# Redesigning a minibinder against a DUF4268 protein

The target was a DUF4268 domain-containing protein from Bacillaceae.

Target sequence: MREEKYVKLFLKAVSNKINAETDYTANYNGSRDYFVGYQFLKMNWRFVFVYKKYHHAELFIESYQTEFADKIQSVFDLYKANIELLVGHKLHIVPGLKNRSLIRLMIKLDYQDSELSLDERVEEYVGIFKKFKSSLELLFKFSD

Starting binder: HKSADRIQIETLIKDVKEAEKNQNKTIKLLKKLLKSGALKSGKARKKAKKLLKEKKGNLKTFKNFIKILEKIKKKIKKLDQ

A model of the two together, with the target as the first chain:
Amino acid sequence: MREEKYVKLFLKAVSNKINAETDYTANYNGSRDYFVGYQFLKMNWRFVFVYKKYHHAELFIESYQTEFADKIQSVFDLYKANIELLVGHKLHIVPGLKNRSLIRLMIKLDYQDSELSLDERVEEYVGIFKKFKSSLELLFKFSD
Amino acid sequence: HKSADRIQIETLIKDVKEAEKNQNKTIKLLKKLLKSGALKSGKARKKAKKLLKEKKGNLKTFKNFIKILEKIKKKIKKLDQ
């Protein structure tokens, strides 16, 4: 299968599964190696879903506002180890685009040498998203 | 009648407990592997011992997370009243 077609199939399946199984809306338009979801918690935070050629996947939340970027940093500082053990992957803090005060909280998945099928990768990826989103929602709402 | 937040926190606590249970299974396997003699090189034995120590440390982190989530659950229960 051509890698470009695989990327698009993966991201379309992720979009369909998220929209079908969660209250979060994220639509893939079929043109790129990523797509962006709607607002998270009525904040200017959005989840971004990435599947690159050579089967490197990323899942991150980003903020375009500095006050909410501080909250992402606080969650990382306080709950990094807890979230990592829940999702089974490392959690990374990454600065936003140059000349912006954006921050990204990111999970990376490497499928390059994986024996998982496309459908199994989609199930794992969306399962990780659900745990990540759920932990962020509860920690933002109720933690000190 | 449970609120949406109550269902969500209970599900998250269940997921963390499942992850802890799987960690305990891995610990048991590593202990058995170390006792069995199946690891034939000193390098392989050192790696297994390091991994065992890491997995045992992870149990403390899981227990801490469950405590945090149980406190959140109590807050949610109070708000539901």

Every structure and binding outcome described here was predicted by computation, and none was measured in an assay.

## L12A

Leu12, in the binder's first helix, rested against the target's Leu86, Ser135 and Leu138. Carrying L12A, the binder was predicted to bind far worse than the starting design, which remained the baseline, the best design so far. No reliable bound arrangement emerged. Alanine's lone methyl group was probably too small to cover this largely hydrophobic patch.

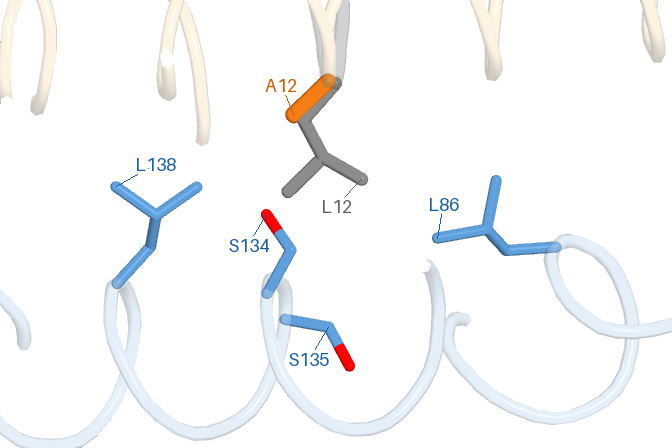
L12A, with the old side chain in gray, the new one in orange, and target residues Leu86, Ser134, Ser135 and Leu138 in blue. Each close-up shows one of several predicted models, with close polar atoms joined by dashes; the discussion ignores those that don't recur across predictions.

## R6H

The binder's Arg6, also in the first helix, had no consistent contact with the target. The predicted affinity of the R6H variant came out about even with the baseline. Histidine found no partner either, which may explain the indifference, and it was not kept.

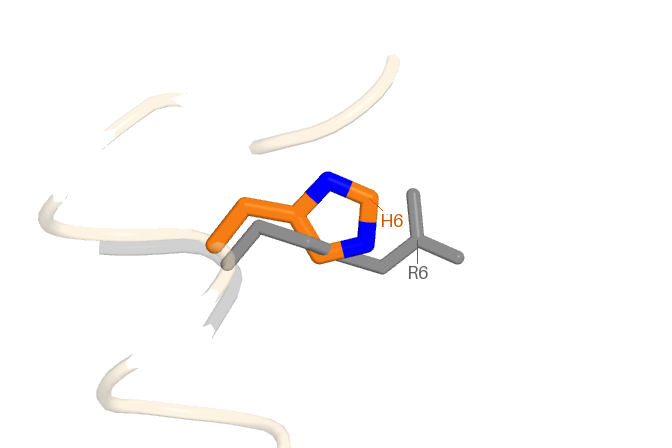
R6H, with no target residue near enough to draw.

## L79F

Leu79, near the end of the binder's second helix, only grazed the target's Phe142. Computed affinity after L79F stood below that of the baseline, so leucine stayed. Phenylalanine made fuller contact with Phe142, yet pairing the aromatic rings brought no benefit. The contacts alone did not explain the loss.

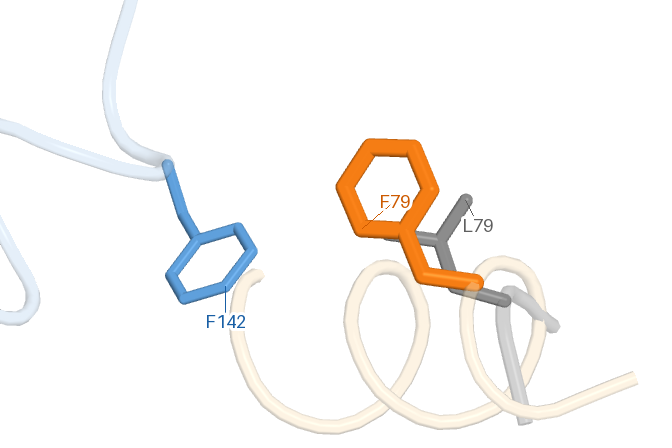
L79F beside the target's Phe142.

## L79K

The same binder leucine, at the fringe of the target's Phe142, next became lysine. L79K left the modelled hold on the target about as it was, and was not adopted. Lysine made no lasting contact, while the binder's Gln8 settled against the target's Ser134. Leucine's light touch appeared dispensable.

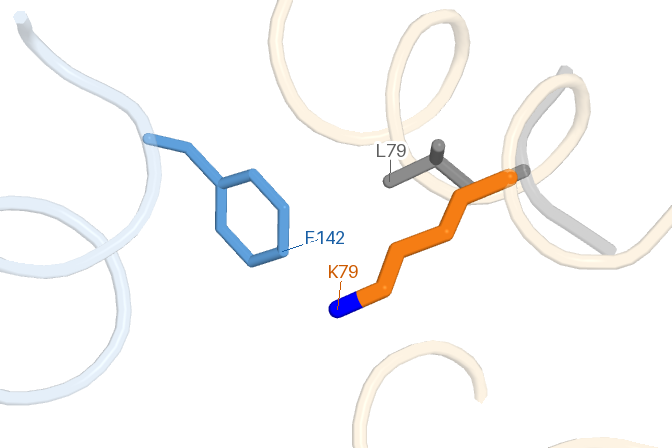
L79K beside the target's Phe142.

## V16E

Val16, in the binder's first helix, brushed the target's Leu86. Once V16E was in the sequence, predicted affinity was far lower, and the replacement was dropped. The binder could no longer be placed on the target with confidence. A likely cause was the cost of stripping water from a charged group beside a nonpolar leucine.

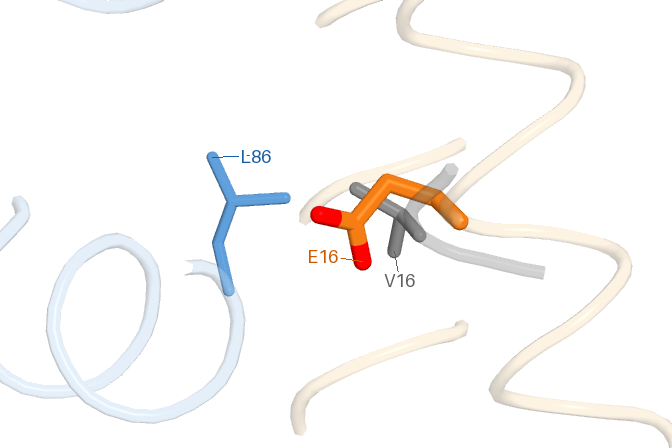
V16E near the target's Leu86.

## D5L

Early in the binder's first helix, Asp5 formed a salt bridge with the target's Lys141 and leaned on its Phe142. Carrying D5L, the binder was expected to bind much like the baseline, which stayed unchanged. Leucine lost the bridge but still met Phe142. Either the bridge contributed little or nonpolar contact made up for it.

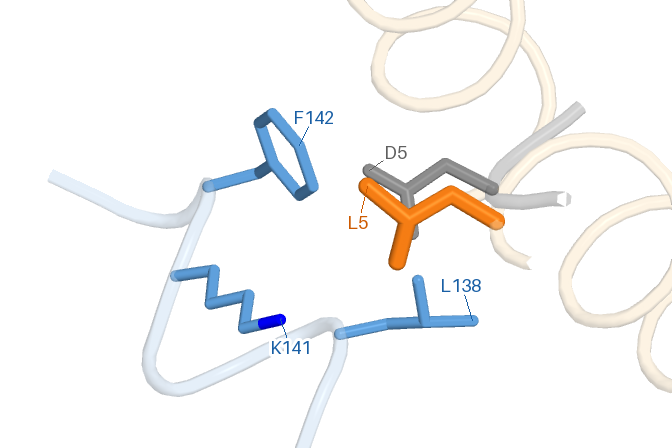
D5L with the target's Leu138, Lys141 and Phe142.

## F62V

Phe62, in the binder's second helix, lay against the target's Leu85. The computed affinity of the F62V variant came out roughly even with the baseline. Valine still reached Leu85, and the binder's Gln8 gained contact with the target's Ser134. A smaller hydrophobic group seemed sufficient, though phenylalanine was retained.

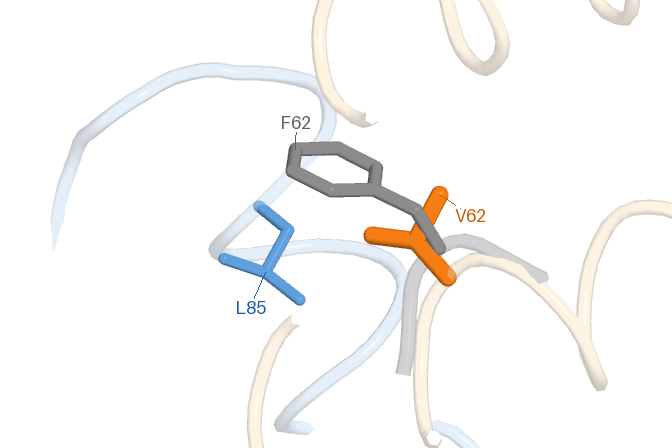
F62V beside the target's Leu85.

## E20Q

Glu20, in the binder's first helix, had no regular partner on the target. Predicted affinity after E20Q stood about level with the baseline, so glutamate stayed. Glutamine was similarly unengaged, suggesting that this charge mattered little to the interface.

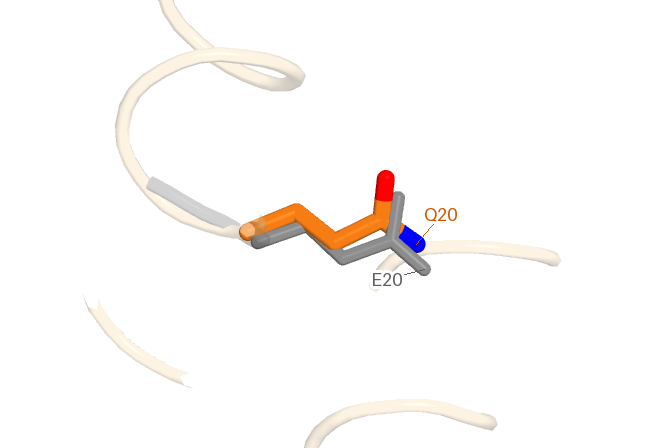
E20Q, with no target residue within drawing range.

## Q23N

Farther along that helix, the binder's Gln23 also lacked a stable target contact. Q23N left the modelled hold on the target tighter, and this variant became the baseline. Asparagine, which carries the same amide on a shorter side chain, formed no persistent contact either, so the interface offered no explanation for the gain.

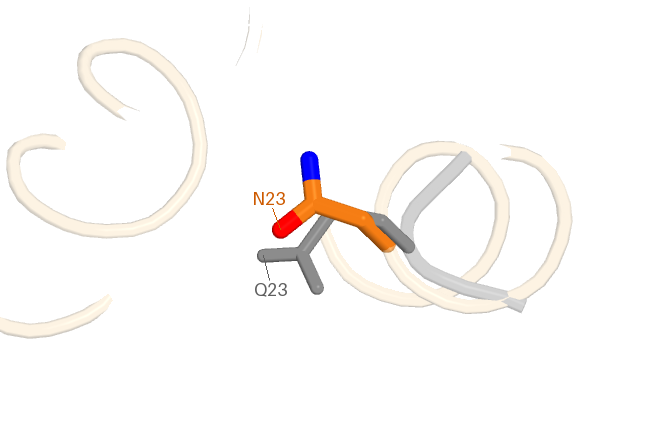
Q23N, with no target residue close enough to show.

## Q8M

Gln8, in the binder's first helix, hydrogen-bonded to the target's Ser134 and Glu137 and touched its Leu138. Once Q8M was in the sequence, predicted affinity was higher, and the replacement joined Q23N in the baseline.

Methionine gave up the hydrogen bonds but lay along all three residues. Elsewhere, the binder's Leu79 settled onto the target's Phe142, and its Asp5 came near the target's similarly charged Glu137. Because exposed hydrogen bonds compete with water, covering this surface with a flexible nonpolar chain may have been worth more.

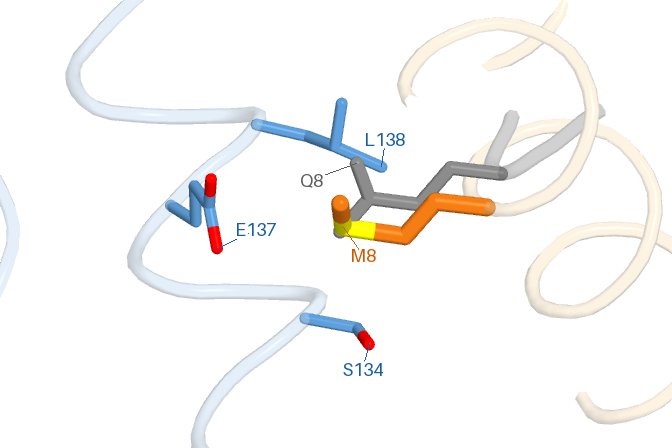
Q8M with the target's Ser134, Glu137 and Leu138.

## F65Y

Phe65, in the binder's second helix, pressed against the target's Asn82 and Leu86. Carrying F65Y, the binder was predicted to bind far worse than the baseline, and the variant was discarded.

Tyrosine kept both contacts and added a hydrogen bond to the target's Ser135. However, the binder's Leu12 lost touch with that serine, and its Leu79 with the target's Phe142. The extra hydroxyl may have crowded a snug region, costing more than its bond returned.

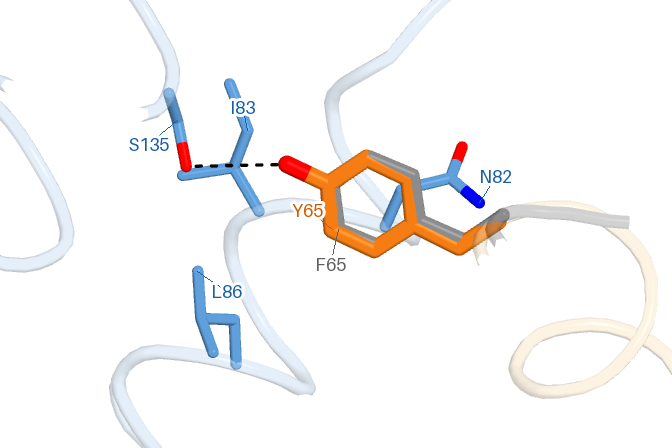
F65Y with the target's Asn82, Ile83, Leu86 and Ser135.

## D5E

The binder's Asp5 still bridged to the target's Lys141 and touched Phe142, now with the target's Glu137 nearby. The computed affinity of the D5E variant came out behind the baseline, so aspartate stayed. Glutamate preserved both contacts and no longer sat close to the like charge, which left the decline without an evident cause.

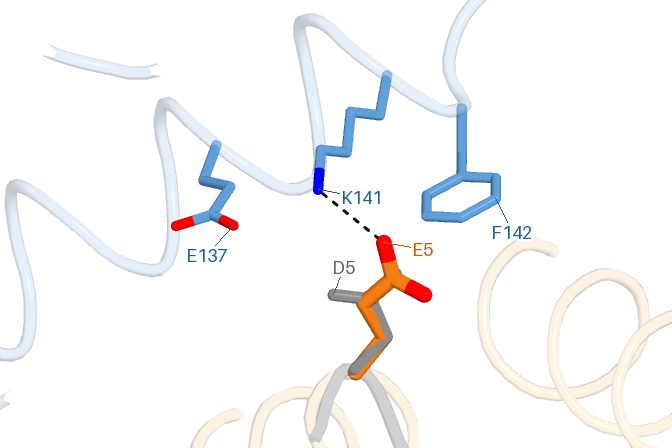
D5E with the target's Glu137, Lys141 and Phe142.

## K14A

Lys14, in the binder's first helix, did not consistently reach the target. Expected affinity after K14A stood roughly level with the baseline, and the replacement was not kept. Alanine stayed out of the interface too, so the long, charged side chain seemed unnecessary for binding.

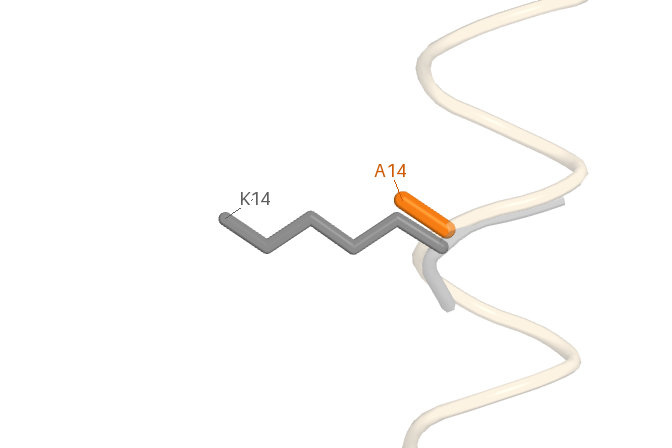
K14A, with no target residue near enough to appear.

## I68V

Ile68, in the binder's second helix, sat against the target's Tyr79. I68V left the predicted hold essentially as it was, and isoleucine remained. Valine, one carbon smaller, maintained the contact, so a short branched side chain was apparently enough to meet the tyrosine.

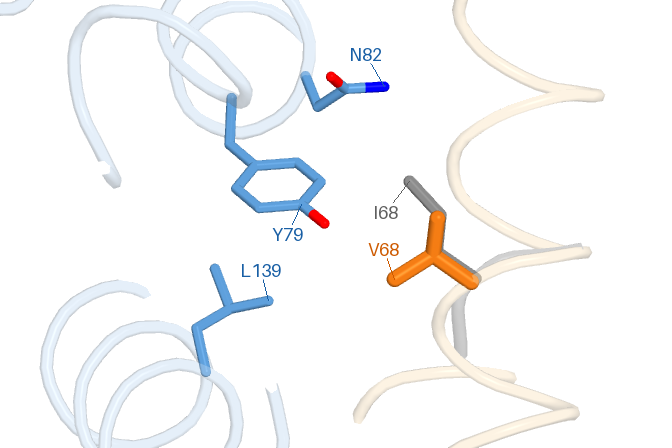
I68V with the target's Tyr79, Asn82 and Leu139.

## I72V

One helical turn along, the binder's Ile72 met the target's Phe142. Once I72V was in the sequence, computed affinity was lower, and the variant was set aside. Valine still touched Phe142 but presumably covered less hydrophobic surface. The trim tolerated at binder position 68 carried a cost here.

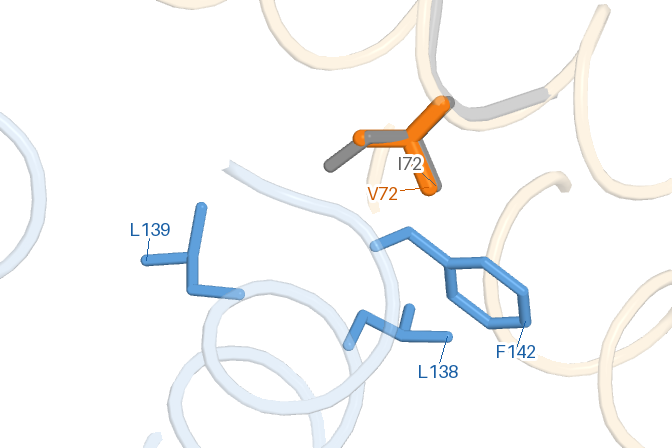
I72V with the target's Leu138, Leu139 and Phe142.

## L59P

Leu59, in the binder's second helix, had no sustained contact with the target. Carrying L59P, the binder was predicted to bind about like the baseline, which was retained. Proline did not engage the target either. It usually strains helices, so this tolerance should not be taken to mean that folding stability was unaffected.

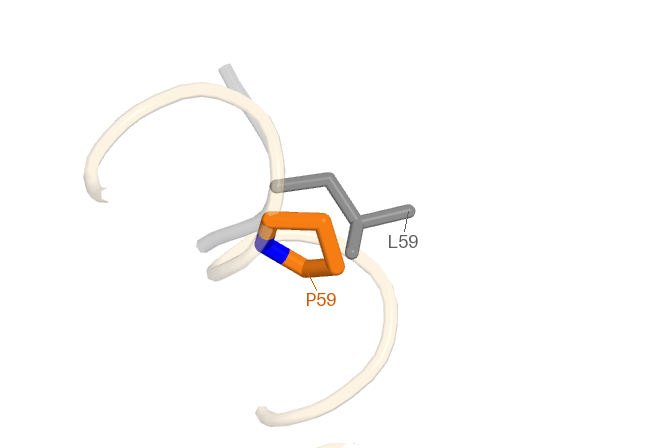
L59P, with no target residue close enough to draw.

## D15P

Asp15, in the binder's first helix, rested on the target's Lys131. The predicted affinity of the D15P variant came out far behind the baseline, and it was rejected. No dependable complex was obtained. Proline cannot donate a backbone hydrogen bond, and it may have distorted the stretch presenting the binder's Leu12 and Val16.

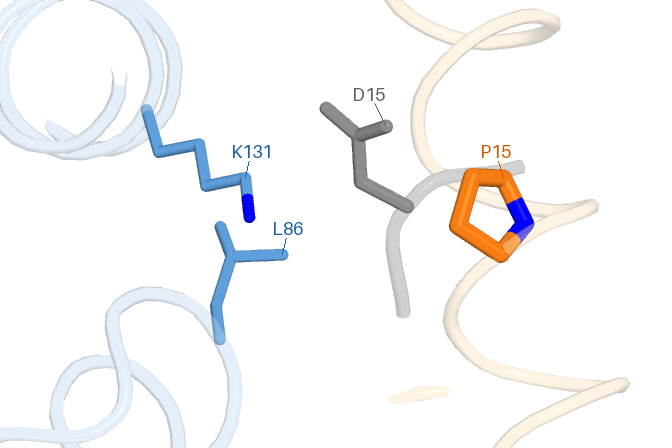
D15P with the target's Leu86 and Lys131.

## V16L

The binder's Val16 still made only glancing contact with the target's Leu86. Modelled affinity after V16L stood below that of the baseline, so valine stayed. Leucine engaged Leu86 more fully, and the binder's Asn64 gained a hydrogen bond to the target's Asn82. These additions did not explain the loss, though the extra bulk may have shifted the fit.

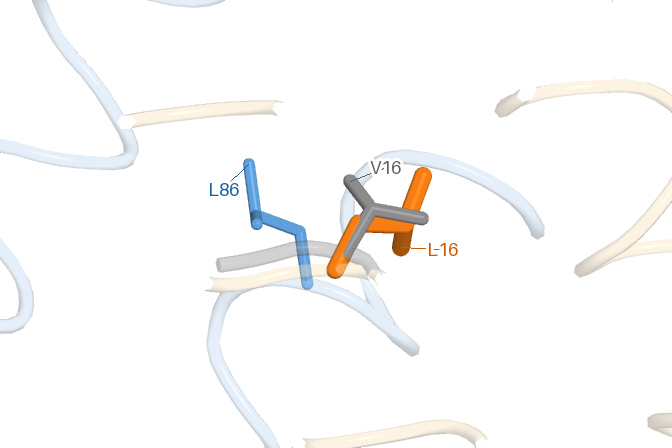
V16L near the target's Leu86.

## L12V

In the current baseline, the binder's Leu12 touched the target's Leu86, Ser134 and Ser135. L12V left the predicted hold on the target tighter, and was carried forward. Valine contacted the target's Ser134 and Leu138. Its compact, branched shape perhaps let the helix seat better while supplying hydrophobic surface that alanine had lacked.

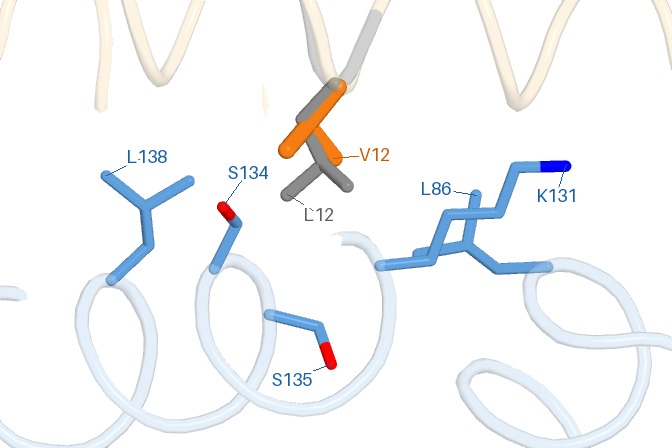
L12V with the target's Leu86, Lys131, Ser134, Ser135 and Leu138.

## Q8M+L12V+Q23N

The best design overall combined Q8M+L12V+Q23N. It was predicted to bind far better than the start, with a confidently modelled interface.

Final binder: HKSADRIMIETVIKDVKEAEKNNNKTIKLLKKLLKSGALKSGKARKKAKKLLKEKKGNLKTFKNFIKILEKIKKKIKKLDQ

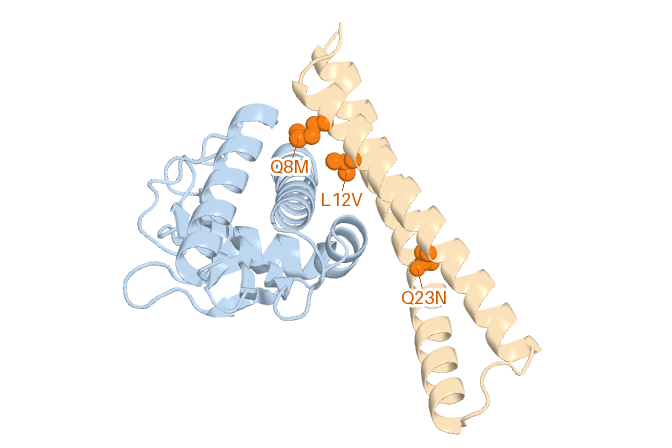
The final complex, with the target in pale blue, the binder in pale orange and the Q8M+L12V+Q23N side chains as orange spheres.

## What this target wants from a binder

The predictions favored two helices laying well-sized nonpolar side chains over the target's Leu85, Leu86, Leu138 and Phe142. On the binder's first helix, that meant methionine at position 8 and valine at 12, joining Ile9 around the target's Leu138, plus valine at 16. Binder position 5 accepted aspartate or leucine, while glutamate fared worse.

On the binder's second helix, the predictions preferred phenylalanine at 65 and isoleucine at 72, whereas 62 and 68 tolerated valine. The binder's Asn58 and Thr61 met the target's Leu85, and its Lys75 and Ile76 met Phe142. Like Ile9, these were never varied, so their preferences remained unknown.

The replacements to avoid in the binder were, above all, alanine at 12, proline at 15, glutamate at 16 and tyrosine at 65, followed by leucine at 16, valine at 72 and phenylalanine at 79. Fit seemed to matter more than added contact, since several variants gained a hydrogen bond or fuller packing and still lost predicted affinity.